The starting design is a 93-residue helical minibinder against the catalytic subunit of molybdopterin synthase from Alphaproteobacteria.

Target sequence: MIRIQTEPLSPGEWLETFSRDRETTGAVASFTGLTRGGAGIERLVLDAYPGFTETVMEGIEAEARDRFEVQDVLAVHRWGPIGVGEPIIFVAVAAAHRRAAFEACDFLMDQFKVRAPFWKKEEGPDGVRWVEPRLQDHDDLARWAPGTL

Starting binder: SSEDESYLRIAKRLKKFVKKGYLDIIKETLEEWAGFLPDLDFEDLEEFLEALENEDVSEEELAERMKYIEERAPGFMVLIQYAFKRVRAAMAQ

All structures and binding outcomes here are computed, and none has been measured.

The binder's helix 5 runs across the site, with Val78, Gln81 and Tyr82 against a nonpolar patch formed by the target's Tyr49, Phe52, Val56, Pro117 and Trp119. On one side, binder Trp33 and Phe36 in helix 2 cover the target helix bearing Phe52 and Thr55. On the other, binder helix 1 lies along the target's Trp130 and Glu132.

## Round 1: R13Q/E70D

R13Q/E70D scores below the starting design, our first incumbent. Binder Arg13 forms a salt bridge with target Glu132, while Glu70 in helix 4 only grazes target Trp130. The variant has no reliable pose. Losing the charge pair may matter, but the edits cannot be separated.

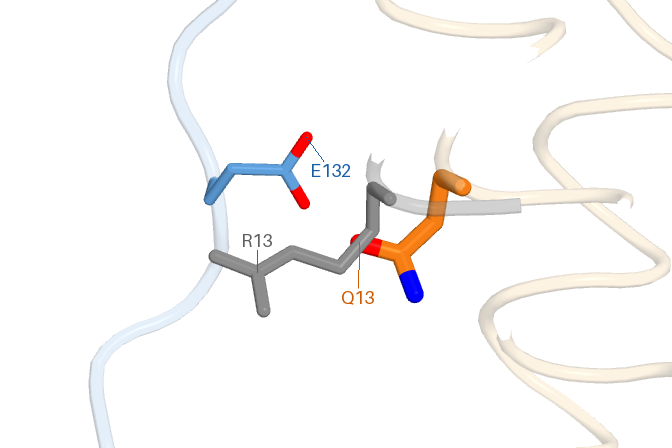
R13Q beside target Glu132, with the old side chain gray, the new one orange and the target's residues blue. These views use one predicted model apiece and draw its polar contacts as dashes; the text goes by what most predictions agree on, which may be fewer bonds.

## Round 2: L37V/Q81N

L37V/Q81N underperforms in silico. In the incumbent, loop residue Leu37 rests on target Tyr49, and Gln81 lies against target Trp119 and Trp130 while hydrogen-bonding to the Val131 backbone. Both replacements are shorter and may fail to reach, though the model cannot place this variant with confidence.

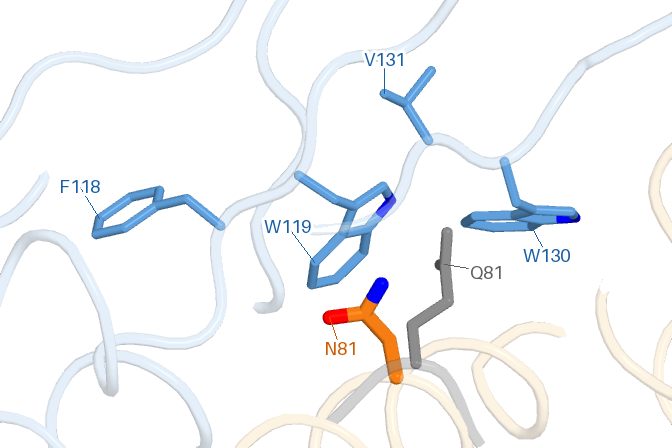
Q81N with target Phe118, Trp119, Trp130 and Val131.

## Round 3: F36R

With F36R, the design is less likely to bind, by the model. Binder Phe36 covers target Gly51, Phe52 and Thr55, and arginine yields no dependable pose. A flexible, charged side chain probably substitutes poorly for a flat ring on this uncharged surface.

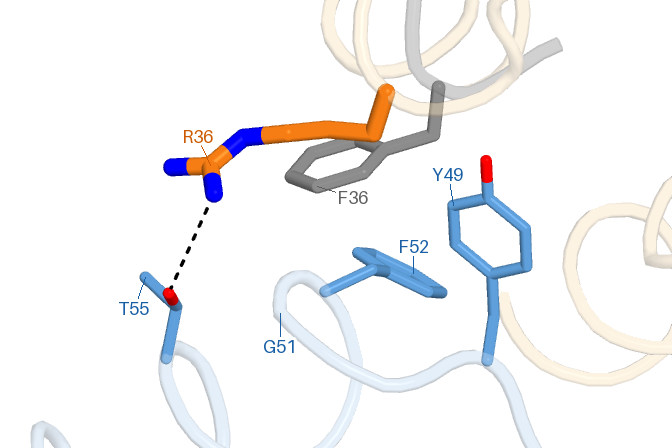
F36R with target Tyr49, Gly51, Phe52 and Thr55.

## Round 4: F36L

F36L is expected to reduce affinity. Leucine keeps the position nonpolar, yet the pose is again uncertain. Hydrophobicity alone seems insufficient against target Phe52, which suggests that the size and shape of the phenyl ring matter.

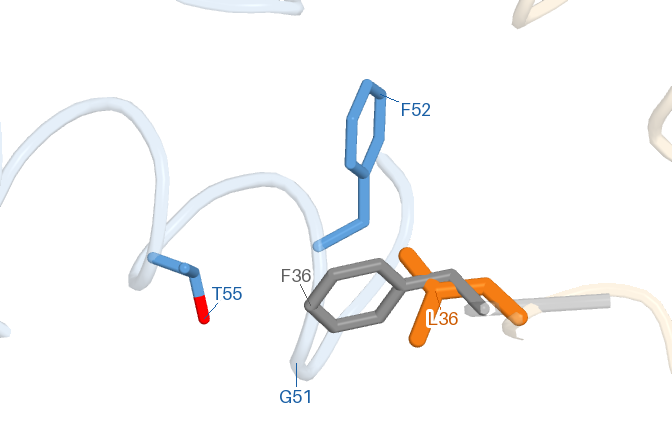
F36L with target Gly51, Phe52 and Thr55.

## Round 5: L37F/A89V

L37F/A89V scores far above the incumbent and replaces it. Binder Phe37 keeps leucine's contact with target Tyr49 and also reaches Phe52. In helix 5, Ala89 only brushed target His138 and Leu141, whereas Val89 sits against Arg115. Binder Arg13 and Phe84 stop packing against target Glu132, and Ser2 against Asp126. Both larger side chains plausibly fill space at the interface, but their shares of the gain are unknown.

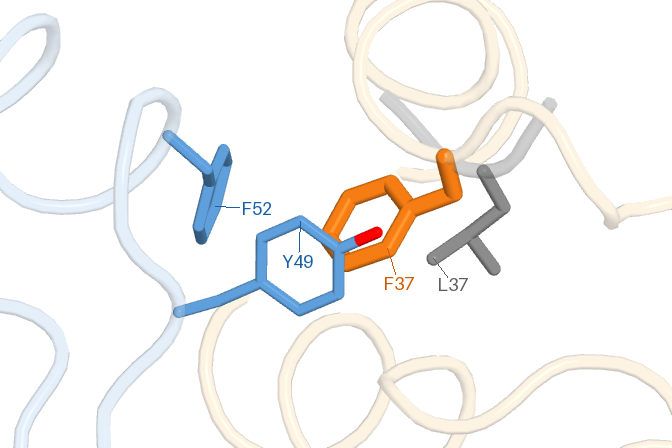
L37F with target Tyr49 and Phe52.

## Round 6: G75L

G75L underperforms the new incumbent in silico. Binder Gly75, in the loop before helix 5, hardly meets target Tyr49, while leucine lies against both Tyr49 and Asp47. The added contact does not explain the loss. The loop may need the backbone freedom of glycine.

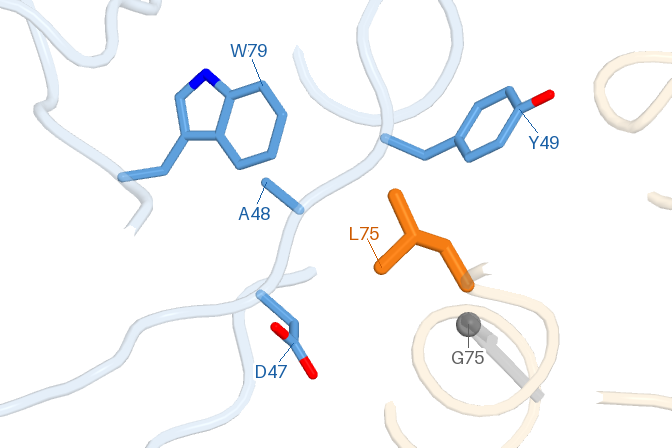
G75L with target Asp47, Ala48, Tyr49 and Trp79.

## Round 7: S2Y/Y82V

The model rates S2Y/Y82V as less likely to bind. Binder Tyr2 spreads over target Gly124, Pro125 and Arg129 but gives up serine's hydrogen bonds to Asp126. Binder Val82 keeps target Phe52 and Pro117 but falls short of Val56. Either loss could outweigh the packing gained elsewhere, at target Glu132 and Pro133.

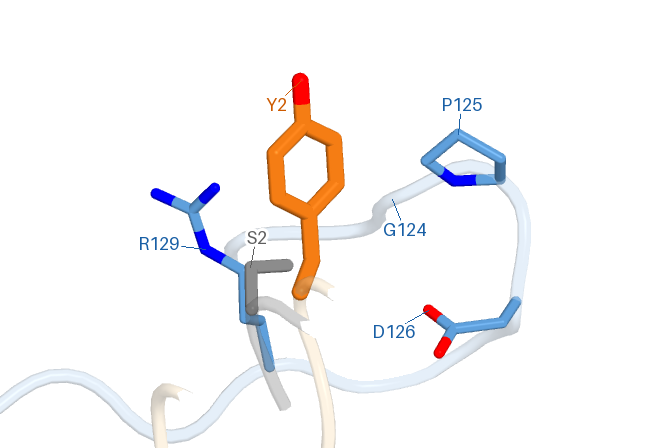
S2Y with target Gly124, Pro125, Asp126 and Arg129.

## Round 8: F37V/Y82D

F37V/Y82D is expected to reduce affinity sharply. It removes two binder rings that touch target Phe52, and no credible pose emerges. Aspartate would also put a charge where Tyr82 meets target Val56 and Pro117. That is probably costly, although the smaller residue at 37 may contribute too.

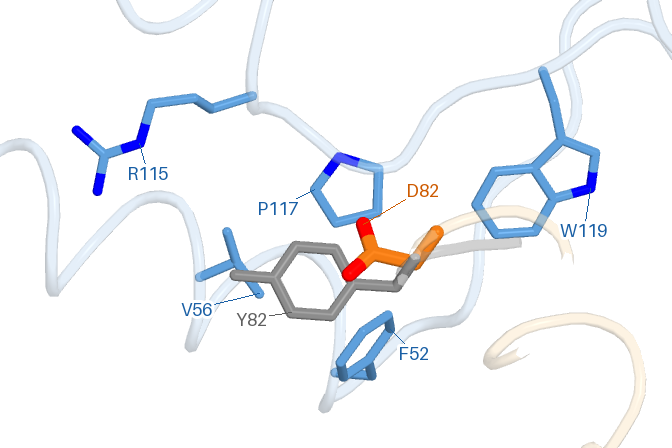
Y82D with target Phe52, Val56, Arg115, Pro117 and Trp119.

## Round 9: Y7I/R13K

Y7I/R13K scores below the incumbent. Binder Tyr7 both touches and hydrogen-bonds to target Trp130, while Ile7 makes no lasting contact. Lys13 preserves the salt bridge with target Glu132, so position 7 is the likelier cause, though it is not tested alone.

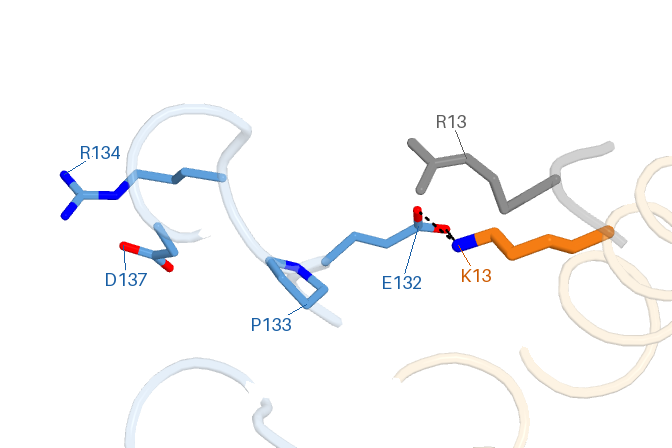
R13K with target Glu132, Pro133, Arg134 and Asp137.

## Round 10: E3D

E3D leaves predicted affinity about the same and is not kept. Binder Glu3 skims target Asp126 and Val128, and Asp3 merely skims Trp130. Binder Ser6 and Arg9 lose hydrogen bonds to the target's Trp130 backbone, while Lys85 gains contact with Pro117 and the Phe118 backbone. These changes may offset each other.

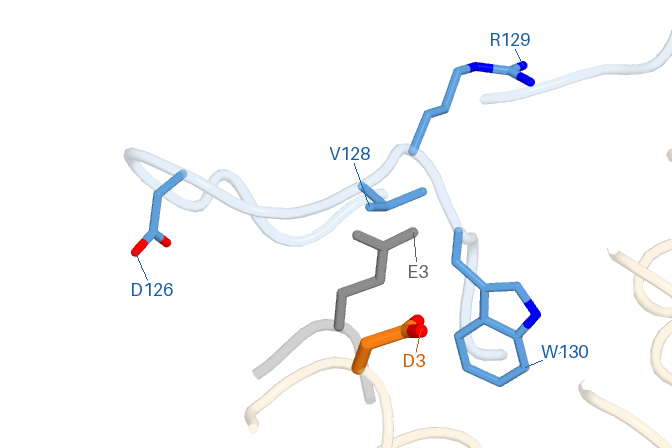
E3D with target Asp126, Val128, Arg129 and Trp130.

## Round 11: G75D

G75D makes binding less likely, by the model. Binder Asp75 lies against target Tyr49 and hydrogen-bonds to it, but the pose shifts, and binder Ser6 and Tyr7 lose contacts with target Trp130. Both a nonpolar and a charged replacement have now added local contact and fared worse, consistent with a loop that prefers glycine.

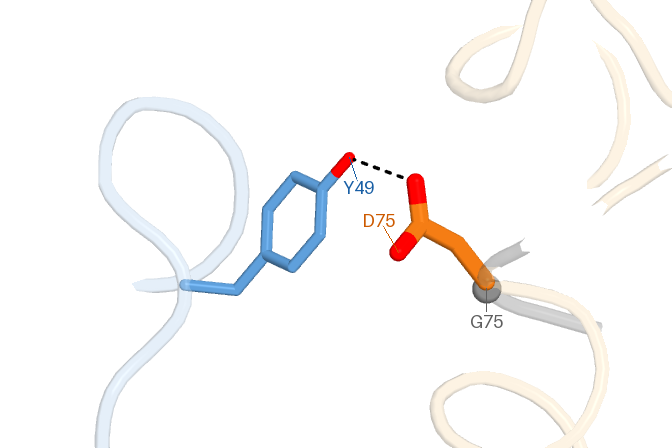
G75D with target Tyr49, the old binder overlaid on the new pose.

## Round 12: I10A/P74K

I10A/P74K outperforms the incumbent in silico and takes its place. Binder Ile10 was only just touching target Glu132, and Ala10 has no stable contact. Loop position 74 grazes target Tyr49 as either proline or lysine.

The larger changes lie elsewhere. Binder Ser6 and Tyr7 lose contacts with target Trp130, Tyr7 and Met77 gain Trp119, and Arg88 forms a salt bridge with Glu132. The benefit is probably indirect, through how the helices settle, and cannot be assigned to either edit.

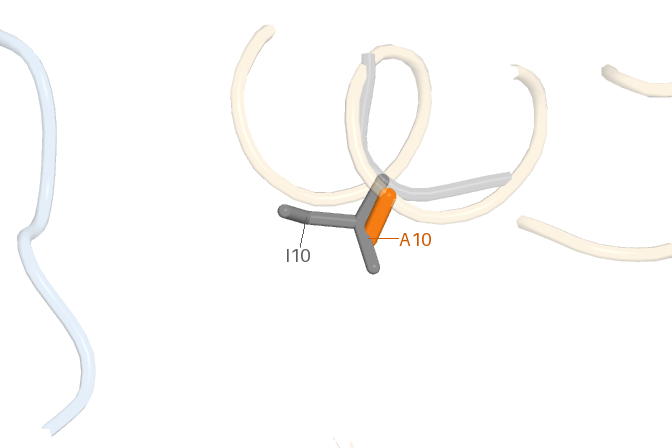
I10A, with the old binder overlaid on the new pose and no target residue near enough to draw.

## Round 13: R13T/W33N

R13T/W33N is expected to enhance affinity and becomes the incumbent. Binder Thr13 gives up the salt bridge with target Glu132. Asn33 touches only target Phe52, where tryptophan also covered Thr55 and Val56. Binder Phe36 loses target Gly51, and Val89 loses Arg115. These losses do not explain the gain, but they suggest that neither the salt bridge nor the tryptophan is essential here, and that round 1 was not simply about charge.

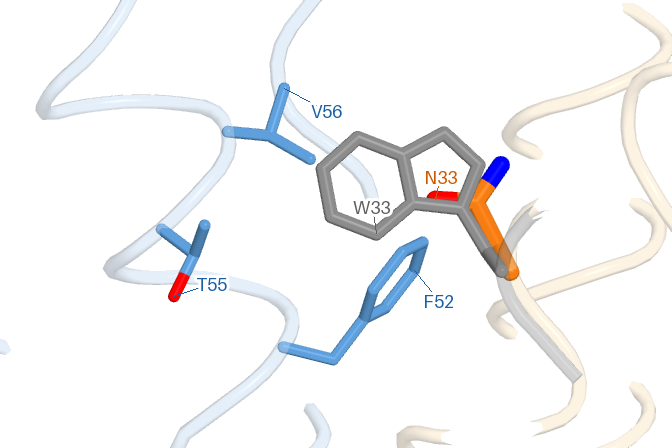
W33N with target Phe52, Thr55 and Val56.

## Round 14: F36H/Y82L

F36H/Y82L scores far below the incumbent. Binder His36 keeps target Phe52 but loses Thr55, and Leu79 also comes away from Phe52. Leu82 touches the same target residues as tyrosine did: Phe52, Val56 and Pro117. A more polar ring at 36 and a smaller side chain at 82 may both fit less snugly, but neither is isolated.

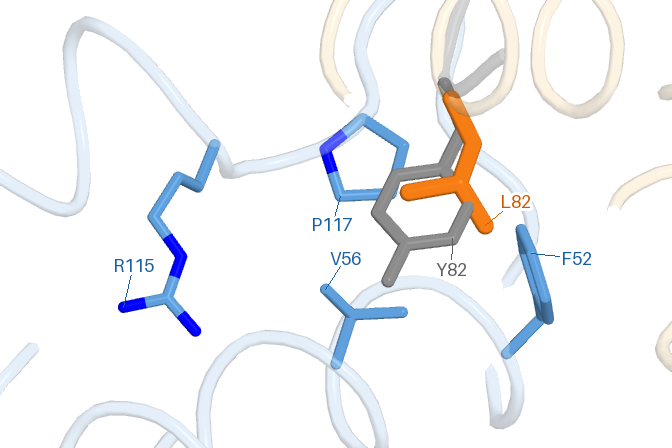
Y82L with target Phe52, Val56, Arg115 and Pro117.

## Round 15: K85N

K85N is more likely to bind, by the model, and is kept. Binder Lys85 lies along target Val114, Arg115 and Ala116, hydrogen-bonding to the backbone of Ala116. Asn85 bonds to the backbone of Val114 and Arg115 as well. Its short amide plausibly suits this exposed backbone, and it removes a positive charge near target Arg115. Elsewhere, binder Ser6 regains its bond to the target's Trp130 backbone, while Tyr7, Leu79 and Gln81 each give up some packing.

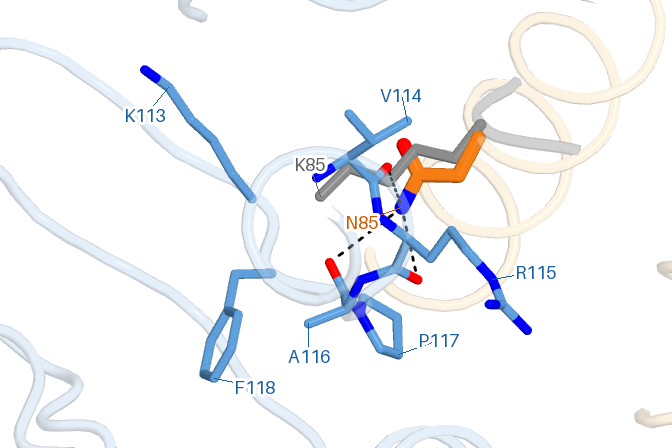
K85N with target Lys113, Val114, Arg115, Ala116, Pro117 and Phe118.

## The final design

The best design carries I10A/R13T/W33N/L37F/P74K/K85N/A89V. It scores far above the start, and its interface is predicted with confidence.

Final binder: SSEDESYLRAAKTLKKFVKKGYLDIIKETLEENAGFFPDLDFEDLEEFLEALENEDVSEEELAERMKYIEERAKGFMVLIQYAFNRVRVAMAQ

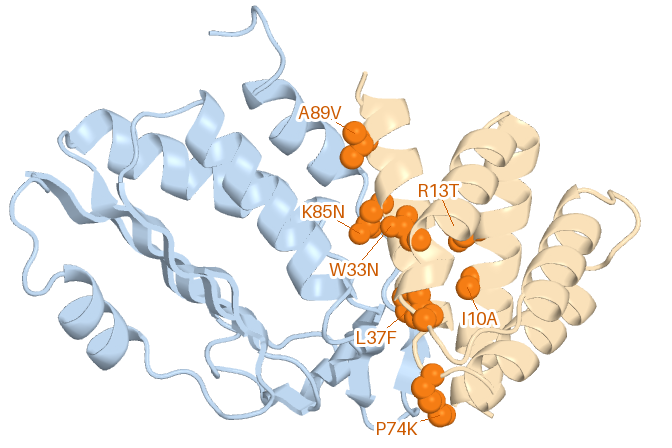
The final complex, with the target pale blue, the binder pale orange and side chains that differ from the start as orange spheres.

## What this target wants

The predictions favor aromatic side chains around the target's Phe52: binder Phe36 toward Thr55, Phe37 toward Tyr49, and Tyr82 toward Val56 and Pro117. The evidence is cleanest for Phe36, since 37 and 82 change only in paired edits. Binder Met77, Val78 and Gln81 extend this packing across target Pro117, Phe118 and Trp119.

Around that core, the model favors a short amide at binder position 85 for the target backbone from Val114 to Ala116, with nonpolar Val89 beside Arg115. The final design also holds target Trp130 through packing by binder Phe84 and hydrogen bonds from Ser6, Arg9 and Gln81. Small polar residues are tolerated at binder positions 13 and 33, at least together.

The predictions argue against shrinking or charging the aromatic core and against replacing binder Gly75, even when the new side chain adds contact.